Worked problems on a helical binder for the DUF1934 domain-containing protein

How does a small helical protein hold on to a face built mostly of strands? The target here, a DUF1934 domain-containing protein from Lachnospiraceae, poses a mixed problem. Part of its face is greasy, with leucine, methionine and tyrosine side chains that want to be covered. Beside this run loops rich in glutamate and aspartate, which call for positive charge or hydrogen bonds. A binder has to satisfy both at once.

Target sequence: MKENVLISITGRHLTDEDENTIETKQPGKYAYFRGKHIIRYEEYPELEDDVPPIAVPCMLKLDANNVVLTKKGDTPMKMHFSPGISHNTLYQTPIGALPLSIDTTHLEMIENDNEIRVELSYSLNMNGSPVSECTMSILVQ
Starting binder, 85 residues: MKKSKRKKLDELVKEIAKFLDGVRKKIKKELKKGESKVSRKKDKKFLKELKEILDDPKLSPSDIAKKIIKFITKHLFEYQFQFRR

The two are predicted to dock like this:
């Protein structure tokens, strides 16, 4: 893998009545460290119309059984995806943090010298009950 | 069984009720402070949309809870990507 990469992420939120899809594509920096693929990139969330966006540092850490997504900034986030292990996270909102758990039902990673592809299926749970069913596709090239 | 699934649903409803109590208090507090402290466009949108659901006189408490779950899950999904739409 080269140092300068393109990160494509497609998220799907599945409900009984509709389906939401979010696609992002941005440049980033790749490194391999202690058996993990480390991808760093930035996001630029929208602020007030007159205010320039502030960069939010993001990181993906990937191995065969784990995907960890972290975002810094004033509303930080960490999501850990691992089949068979429920991981907790805090969802930061303007009115407070909501505790959630992540149950990963499918994780597949395919890698070669030129790219990494990850397919995830997971549920987000509030107080032990699923409130969201999602998939995420990650391509690093 | 049905008893196990109903017990989990009852617990979820209780947790949502605690969340809604916290939300109402937080909105009331932030409104008294003055809305100029909410500087990000997405935070203002979040508070506005949430207030619209909570204040809708046509919604039953059950409808409010359902709409709040749907609102939270949609916002959480978008929050995962922090994307601009």
């Amino acid at each position: 893998m080269k140092e300068n990469v393109l990160i494509s992420i497609t998220g799907r939120h599945l409900t009984d009545e509709d389906e939401n899809t979010i696609e992002t594509k941005q440049p980033g920096k790749y490194a391999y460290f202690r058996g993990k693929h480390i991808i760093r990139y930035e996001e630029y969330p929208e602020l007030e119309d007159d205010v320039p966006p502030i960069a939010v540092p993001c990181m993906l850490k990937l191995d065969a059984n784990n995907v960890v997504l972290t975002k810094k900034g004033d509303t930080p986030m960490k999501m850990h995806f691992s089949p068979g292990i429920s991981h907790n996270t805090l969802y930061q909102t303007p009115i407070g943090a909501l505790p959630l758990s992540i149950d990963t039902t499918h994780l597949e990673m395919i890698e070669n010298d030129n790219e990494i592809r990850v397919e995830l299926s997971y549920s987000l749970n509030m107080n032990g009950s699923p409130v969201s069913e999602c998939t995420m596709s990650i391509l690093v090239q | 069984m049905k008893k196990s699934k109903r017990k989990k649903l009852d617990e979820l409803v209780k947790e949502i009720a605690k969340f809604l109590d916290g939300v109402r208090k937080k909105i009331k507090k932030e409104l008294k402070k003055g809305e100029s402290k909410v500087s990000r466009k997405k935070d203002k949108k979040f508070l506005k949309e949430l207030k619209e659901i909570l204040d809708d006189p046509k919604l039953s408490p059950s409808d409010i809870a359902k709409k709040i779950i749907k609102f939270i899950t949609k916002h959480l999904f978008e929050y995962q990507f922090q994307f601009r739409r």

The binder has three helices. Helices 1 and 3 lie over the strands, while the loop between helices 1 and 2 faces the acidic loop around the target's E48. Each round makes replacements in the best design so far. Structures and outcomes alike are computed, not measured: a change in binding means a change in how favourably a structure prediction model rates the interface. Whether any of these designs really binds is unknown.

Problem: What happens to binding in the S39G + R84Q variant? Residue 39 is in the loop between helices 1 and 2, and 84 is in the tail.

Solution: It likely goes up, and both replacements are kept. S39 only grazes the target's E48, whereas G39 forms a backbone-to-backbone hydrogen bond with it. At 84, contact moves from the target's P45 and E46 to its E43. Glycine's flexibility may help the loop settle against E48, but the two effects are not separated.

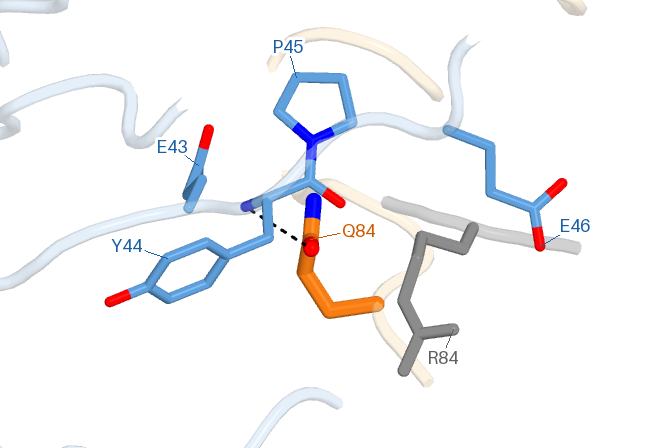
R84Q near the target's E43, Y44, P45 and E46, with the old side chain gray, the new one orange and the target blue. In every panel, a dashed line is a polar contact in that particular model; a bond that most other predictions lack is treated as absent in the text.

Problem: Characterise the effect of K70R + L76A, both in helix 3, on binding to the target.

Solution: Unfavourable: predicted binding suffers badly, and the best design so far stands. R70 keeps the salt bridge to the target's E17. A76 keeps its backbone hydrogen bond to the target's Y91 and still touches that ring, but no longer reaches L100 and L124. Alanine is probably too small to cover this greasy patch.

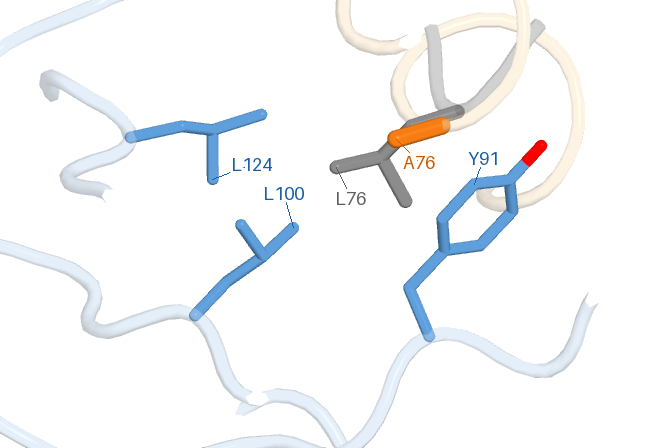
L76A beside the target's Y91, L100 and L124.

Problem: Would it be possible for you to tell me how binding shifts, if at all, with the I27V + E30A variant of this binder? Both positions are in helix 1.

Solution: It shifts upward in the prediction, so V27 and A30 are carried forward. The contacts hardly move: residue 27 still grazes the target's I95, and residue 30 grazes P94 and now I95 too. Removing a charge beside these nonpolar residues may help, though such light contacts explain little.

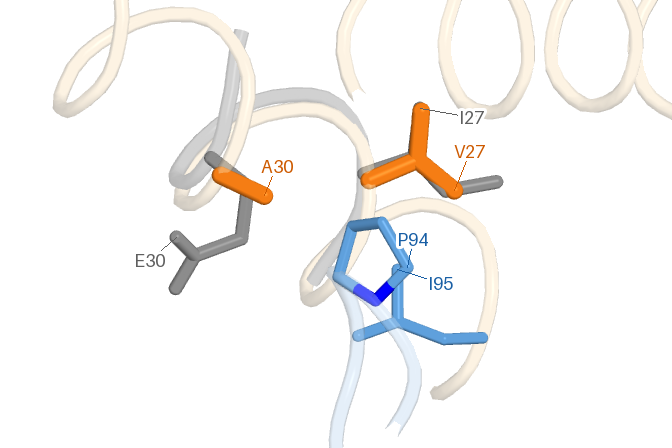
I27V and E30A near the target's P94 and I95.

Problem: What happens to binding in the L9F + L12F + L47Q variant? The first two positions are in helix 1, the third in helix 2.

Solution: It likely goes down, and by a lot; none of the three is kept. Before the change, L12 packs against the target's M126 and S129, L47 covers P94, and L9 lies close to S129. Afterwards the model cannot place the binder with any confidence, so there are no new contacts to compare and no way to say which replacement matters most.

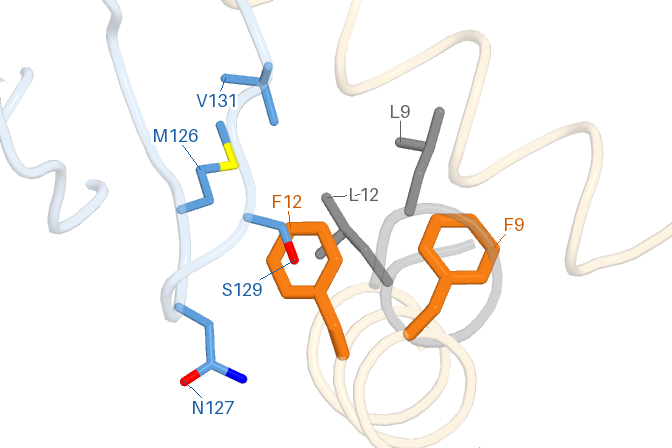
L9F and L12F near the target's M126, N127, S129 and V131.

Problem: Characterise the effect of V38K + Q82P on binding to the target. Residue 38 is in the loop before helix 2, and 82 is in the tail.

Solution: Unfavourable: predicted binding suffers, and the earlier design is retained. V38 packs on the target's L47 and V51, while K38 only skims E48. P82 gains contact with I9, Y41 and E43, yet G39 loses its hydrogen bond to E48. Proline's stiffness may disturb the tail, but the pair cannot be untangled.

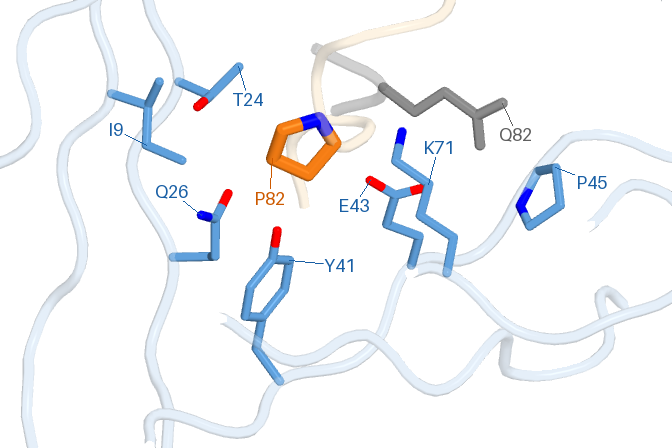
Q82P among the target's I9, T24, Q26, Y41, E43, P45 and K71.

Problem: Would it be possible for you to tell me how binding shifts, if at all, with the L12V + T73F variant? Residue 12 is in helix 1 and 73 in helix 3.

Solution: It shifts sharply downward in the prediction, and neither replacement is adopted. F73 keeps its contacts with the target's V131 and S132 and adds L100, L124 and M126. V12, however, loses its hold on M126 and S129, perhaps because valine is shorter than leucine. More contact at one position does not guarantee a better interface.

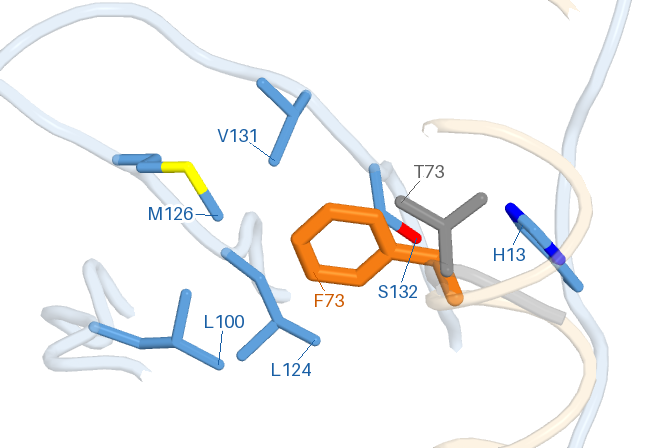
T73F near the target's H13, L100, L124, M126, V131 and S132.

Problem: What happens to binding in the L12E + D43K variant, with one replacement in helix 1 and one in helix 2?

Solution: It likely goes down, again by a large margin, and the best design so far is unchanged. K43 still packs on the target's P94, as D43 does. E12 has no lasting contact where L12 covers M126 and S129. A charged side chain is probably a poor match for greasy M126, though the round does not isolate it.

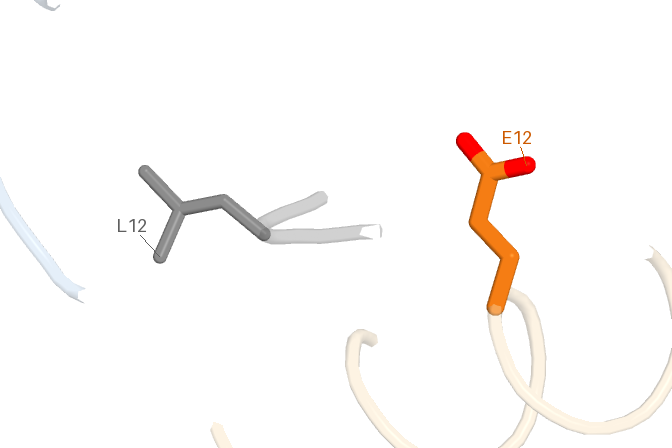
L12E, with the old binder laid onto the new pose; no target residue is close enough to be drawn.

Problem: Characterise the effect of K74M + Y79M, both in helix 3, on binding to the target.

Solution: Unfavourable: predicted binding suffers, and both are discarded. M74 gains packing on the target's H13 and N20. M79 keeps the backbone hydrogen bond to K71, but loses the side-chain hydrogen bonds to T75 and the packing on M77 and Y91. Methionine has no hydroxyl to replace tyrosine's, which may be part of the cost.

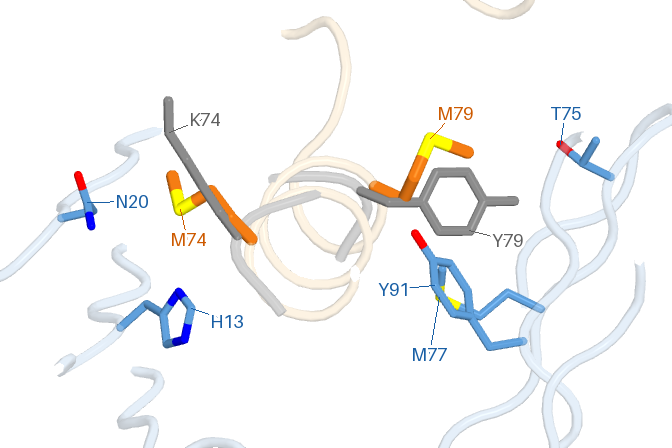
K74M and Y79M near the target's H13, N20, T75, M77 and Y91.

Problem: Would it be possible for you to tell me how binding shifts, if at all, with the K26Q + K37R + I72N variant? Residue 26 is in helix 1, 37 in the following loop and 72 in helix 3.

Solution: It shifts far downward in the prediction, so all three are left out. Q26 still packs on the target's I95, and residue 37 makes only slight contact before and after. N72 gives up Y91 and touches L98 instead. Polar asparagine is probably ill suited to this greasy spot, although three changes arrive together.

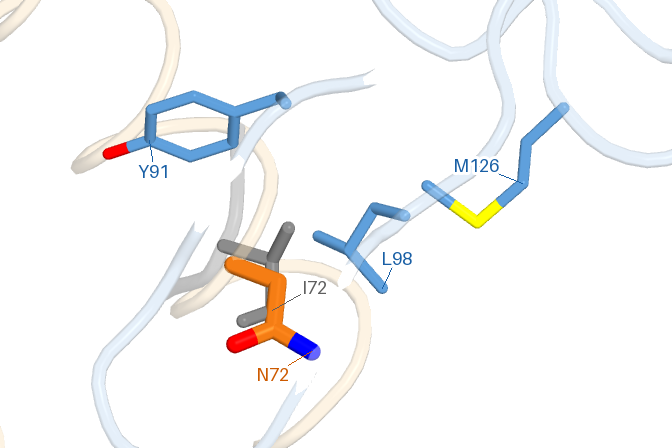
I72N near the target's Y91, L98 and M126.

Problem: What happens to binding in the R40Y + F83K variant? Residue 40 is in the loop before helix 2, and 83 is in the tail.

Solution: It likely goes up, and both replacements join the best design so far. R40 packs on the target's P45 and hydrogen-bonds to T75. Y40 covers P45, L47, I54 and D74, with a hydrogen bond to D74. K83 moves from T24 to I22. An aromatic ring plausibly suits the nonpolar residues around 40, but F83K may contribute too.

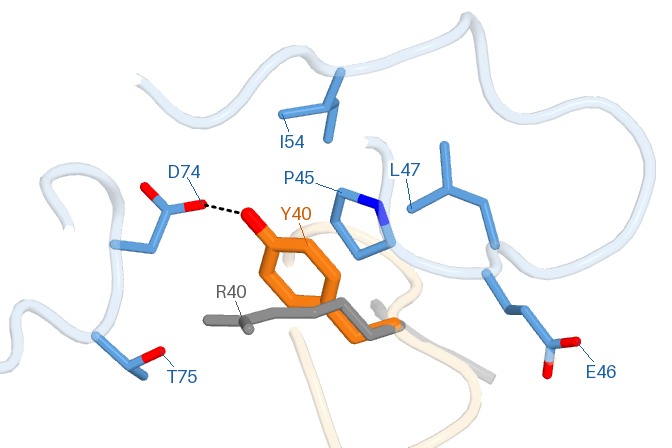
R40Y among the target's P45, E46, L47, I54, D74 and T75.

Problem: Characterise the effect of M1R + L76I on binding to the target. Residue 1 starts the chain, and 76 is in helix 3.

Solution: Neutral: predicted binding is essentially unaltered, and the replacements are not taken up. Residue 1 has no steady contact either way. I76 still packs on the target's Y91 and swaps L124 for L100, while its backbone hydrogen bond to Y91 disappears. H75 picks up new contacts with Y91. Isoleucine is about as large and greasy as leucine, which may be why little changes.

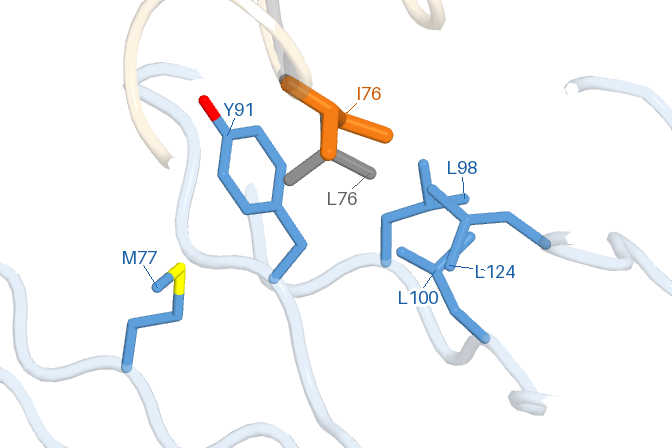
L76I near the target's M77, Y91, L98, L100 and L124.

Problem: Would it be possible for you to tell me how binding shifts, if at all, with the K5F + E15A variant, both in helix 1?

Solution: It doesn't shift noticeably in the prediction, and the best design so far stays in place. K5 packs on the target's P130 and forms a salt bridge with E133; F5 keeps only the packing. E15 merely grazes N127, and A15 does not touch the target. A ring can rest well on proline, which may offset the lost charge pair.

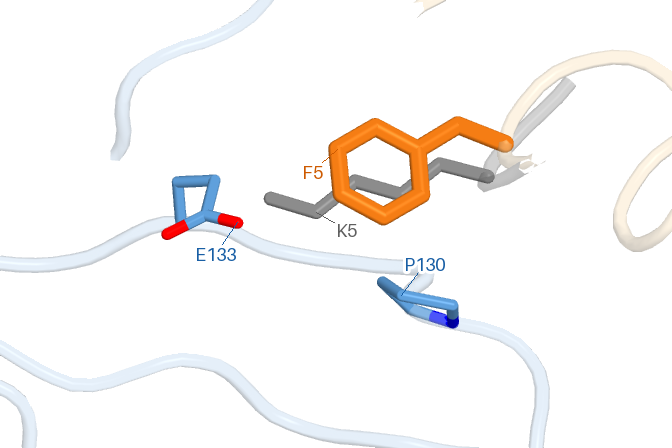
K5F near the target's P130 and E133.

Problem: What happens to binding in the V27L + Y79L variant, with changes in helices 1 and 3?

Solution: It likely goes down, so V27 and Y79 remain. L27 packs more firmly on the target's I95. L79 gains Y91 but loses M77 and the side-chain hydrogen bonds to T75. Leucine cannot make those bonds, a likely but unisolated cost.

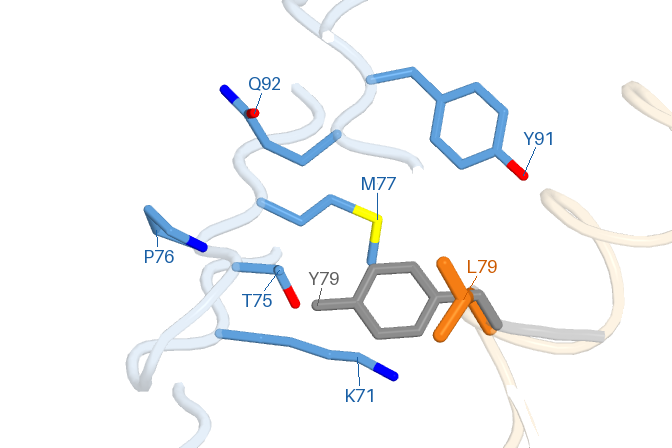
Y79L near the target's K71, T75, P76, M77, Y91 and Q92.

Problem: Characterise the effect of K51G + K74H on binding to the target. Residue 51 is in helix 2 and 74 in helix 3.

Solution: Unfavourable: predicted binding suffers, and neither is kept. Residue 51 has no steady contact before or after, and residue 74 only grazes the target's H13, then H13 and N20. The contacts do not explain the drop. Glycine tends to loosen helices, so the cause may lie inside the binder.

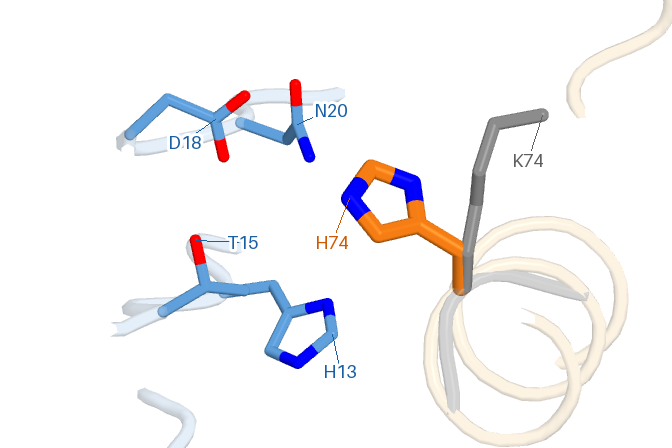
K74H near the target's H13, T15, D18 and N20.

Problem: Would it be possible for you to tell me how binding shifts, if at all, with the V38K + H75N + R85Q variant? Residue 38 is in the loop before helix 2, 75 in helix 3 and 85 at the chain's end.

Solution: It shifts upward in the prediction, and all three replacements are kept. V38 packs on the target's I54; K38 packs on E48 instead, a natural partner by charge. G39 also gains a backbone hydrogen bond to E48. Residues 75 and 85 make only light contact throughout. V38K sits in a losing pair earlier, alongside Q82P, so its value seems to depend on its company.

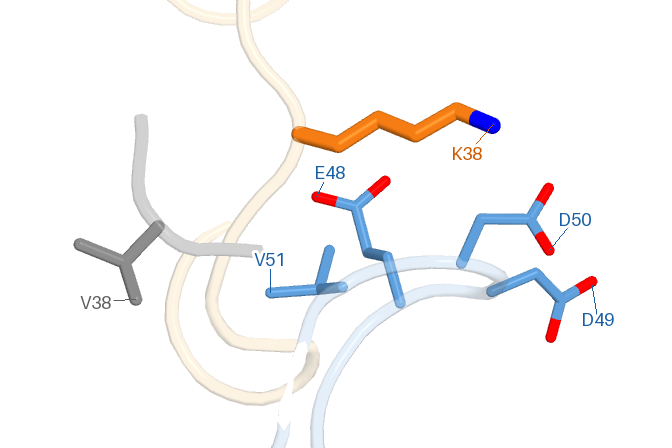
V38K, with the old binder laid onto the new pose, near the target's E48, D49, D50 and V51.

Problem: What happens to binding in the L76A + Y79K + Q80E variant, all in helix 3?

Solution: It likely goes down, by a wide margin, and the best design so far holds. E80 keeps every contact of Q80. K79 still hydrogen-bonds to the target's T75 and gains Y91, but loses M77. A76 no longer packs on L124, and L12 loses its contacts altogether. Lost greasy bulk at 76 is a plausible cause, as in the earlier alanine round, but not a proven one.

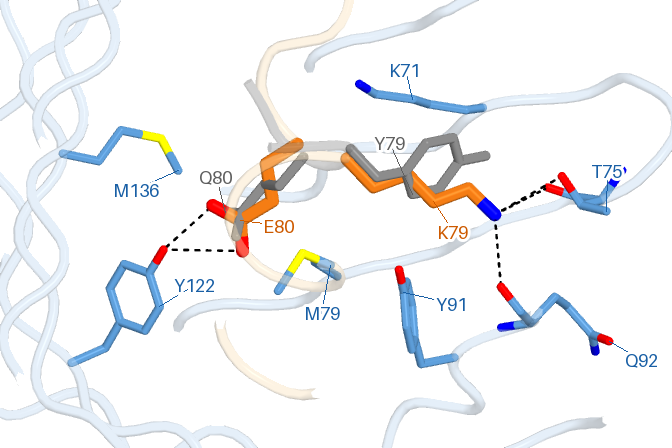
Y79K and Q80E among the target's K71, T75, M79, Y91, Q92, Y122 and M136.

Problem: Characterise the effect of Y40K + F46V + Y79G on binding to the target. These sit in the loop before helix 2, in helix 2 and in helix 3.

Solution: Unfavourable: predicted binding suffers heavily, and all three are rejected. K40 only skims the target's D74 and T75, losing P45, L47 and I54. V46 keeps P94 but drops T93. G79 has no side chain to bond with T75 or pack on M77. Three aromatic rings vanish at once, so their shares of the loss cannot be told apart.

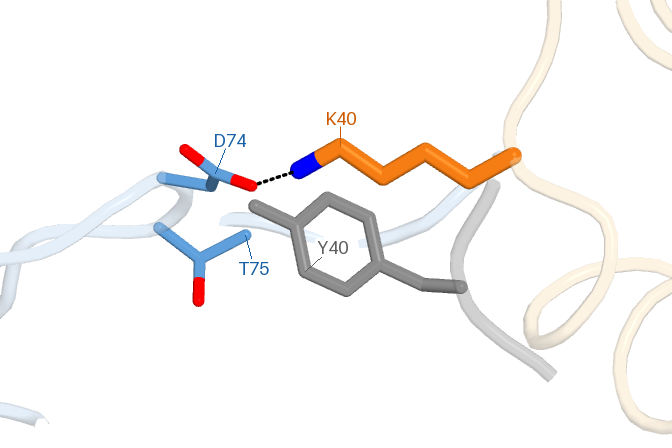
Y40K, with the old binder laid onto the new pose, near the target's D74 and T75.

Problem: Would it be possible for you to tell me how binding shifts, if at all, with the G34Y + Q80E variant? Residue 34 is in helix 1 and 80 in helix 3.

Solution: It doesn't shift appreciably in the prediction, and the best design so far is left alone. Y34 gains packing on the target's P94. E80 again keeps the contacts of Q80: M79, a hydrogen bond to Y122 and a backbone hydrogen bond to K71. Glutamate is close to glutamine in size and can still hydrogen-bond, which fits the small effect.

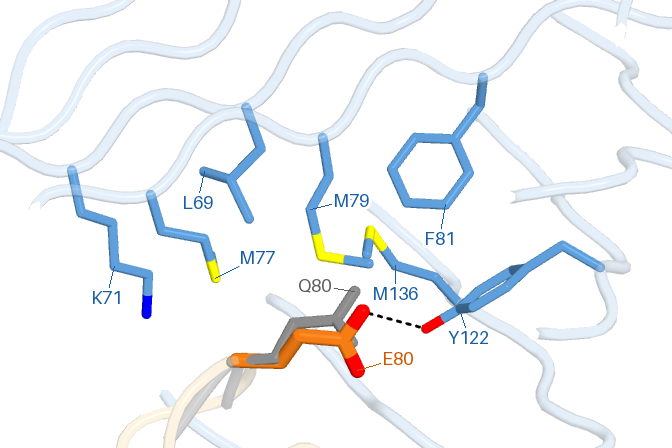
Q80E among the target's L69, K71, M77, M79, F81, Y122 and M136.

Problem: What happens to binding in the K74N + Y79K variant, both in helix 3?

Solution: It likely goes down, and neither replacement is retained. N74 still makes only slight contact, now with the target's H13 and T15. K79 keeps the hydrogen bonds to T75 and the packing on M77, and adds Y91, so the local contacts do not account for the result. Farther away, K38 and G39 lose contacts with E48, which may matter.

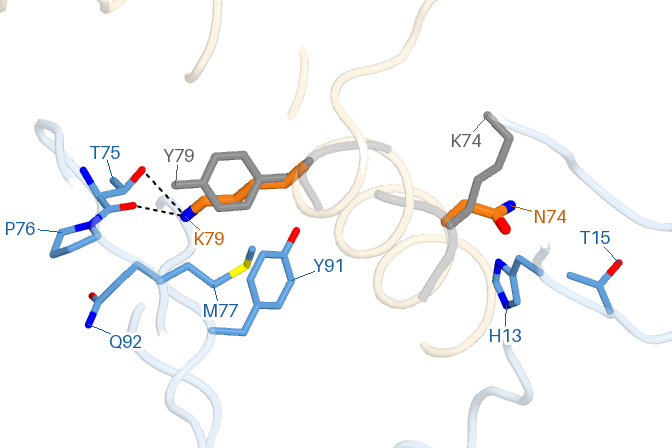
K74N and Y79K near the target's H13, T15, T75, P76, M77, Y91 and Q92.

The best design overall is therefore the one reached with V38K + H75N + R85Q. It also carries I27V, E30A, S39G, R40Y, F83K and R84Q, and its predicted binding is far better than the starting design's.

Final binder: MKKSKRKKLDELVKEIAKFLDGVRKKVKKALKKGESKKGYKKDKKFLKELKEILDDPKLSPSDIAKKIIKFITKNLFEYQFQKQQ

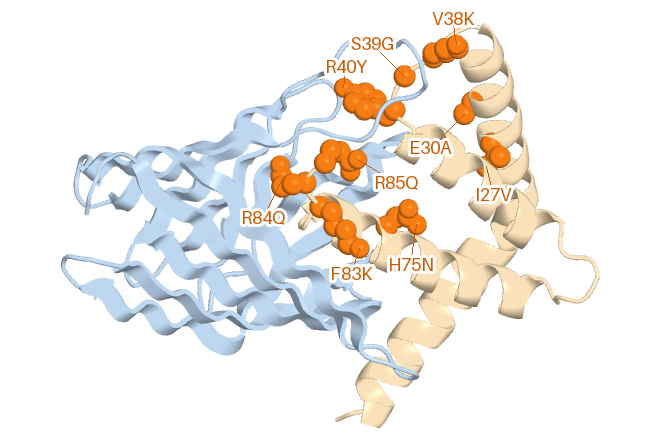
The whole final complex, with the target pale blue, the binder pale orange and the side chains that differ from the start shown as orange spheres.

What does this target want from a binder? Over its greasy strands, the predictions favor large nonpolar side chains. At 76, leucine and isoleucine fare alike, while both rounds with alanine fall far. At 12, leucine is favored near M126 and S129; phenylalanine, valine and glutamate all appear in rounds that drop steeply. Position 72 seems to want a greasy residue near Y91 and L98. All these replacements had companions, so the evidence is suggestive rather than clean.

At 79, tyrosine is favored for pairing a side-chain hydrogen bond to T75 with packing on M77. Methionine, leucine, glycine and lysine all come in losing rounds, again never alone. Around the acidic loop, the favored set is lysine at 38, glycine at 39 and tyrosine at 40, facing E48, P45, L47, I54 and D74. Lysine at 38 helps only in some company.

Some positions look forgiving: 5 accepts lysine or phenylalanine, and 80 accepts glutamine or, in one neutral pair, glutamate. What the predictions advise against is shrinking or charging the greasy contacts, and judging a replacement by its new contacts alone, since several rounds gain contacts and still lose ground.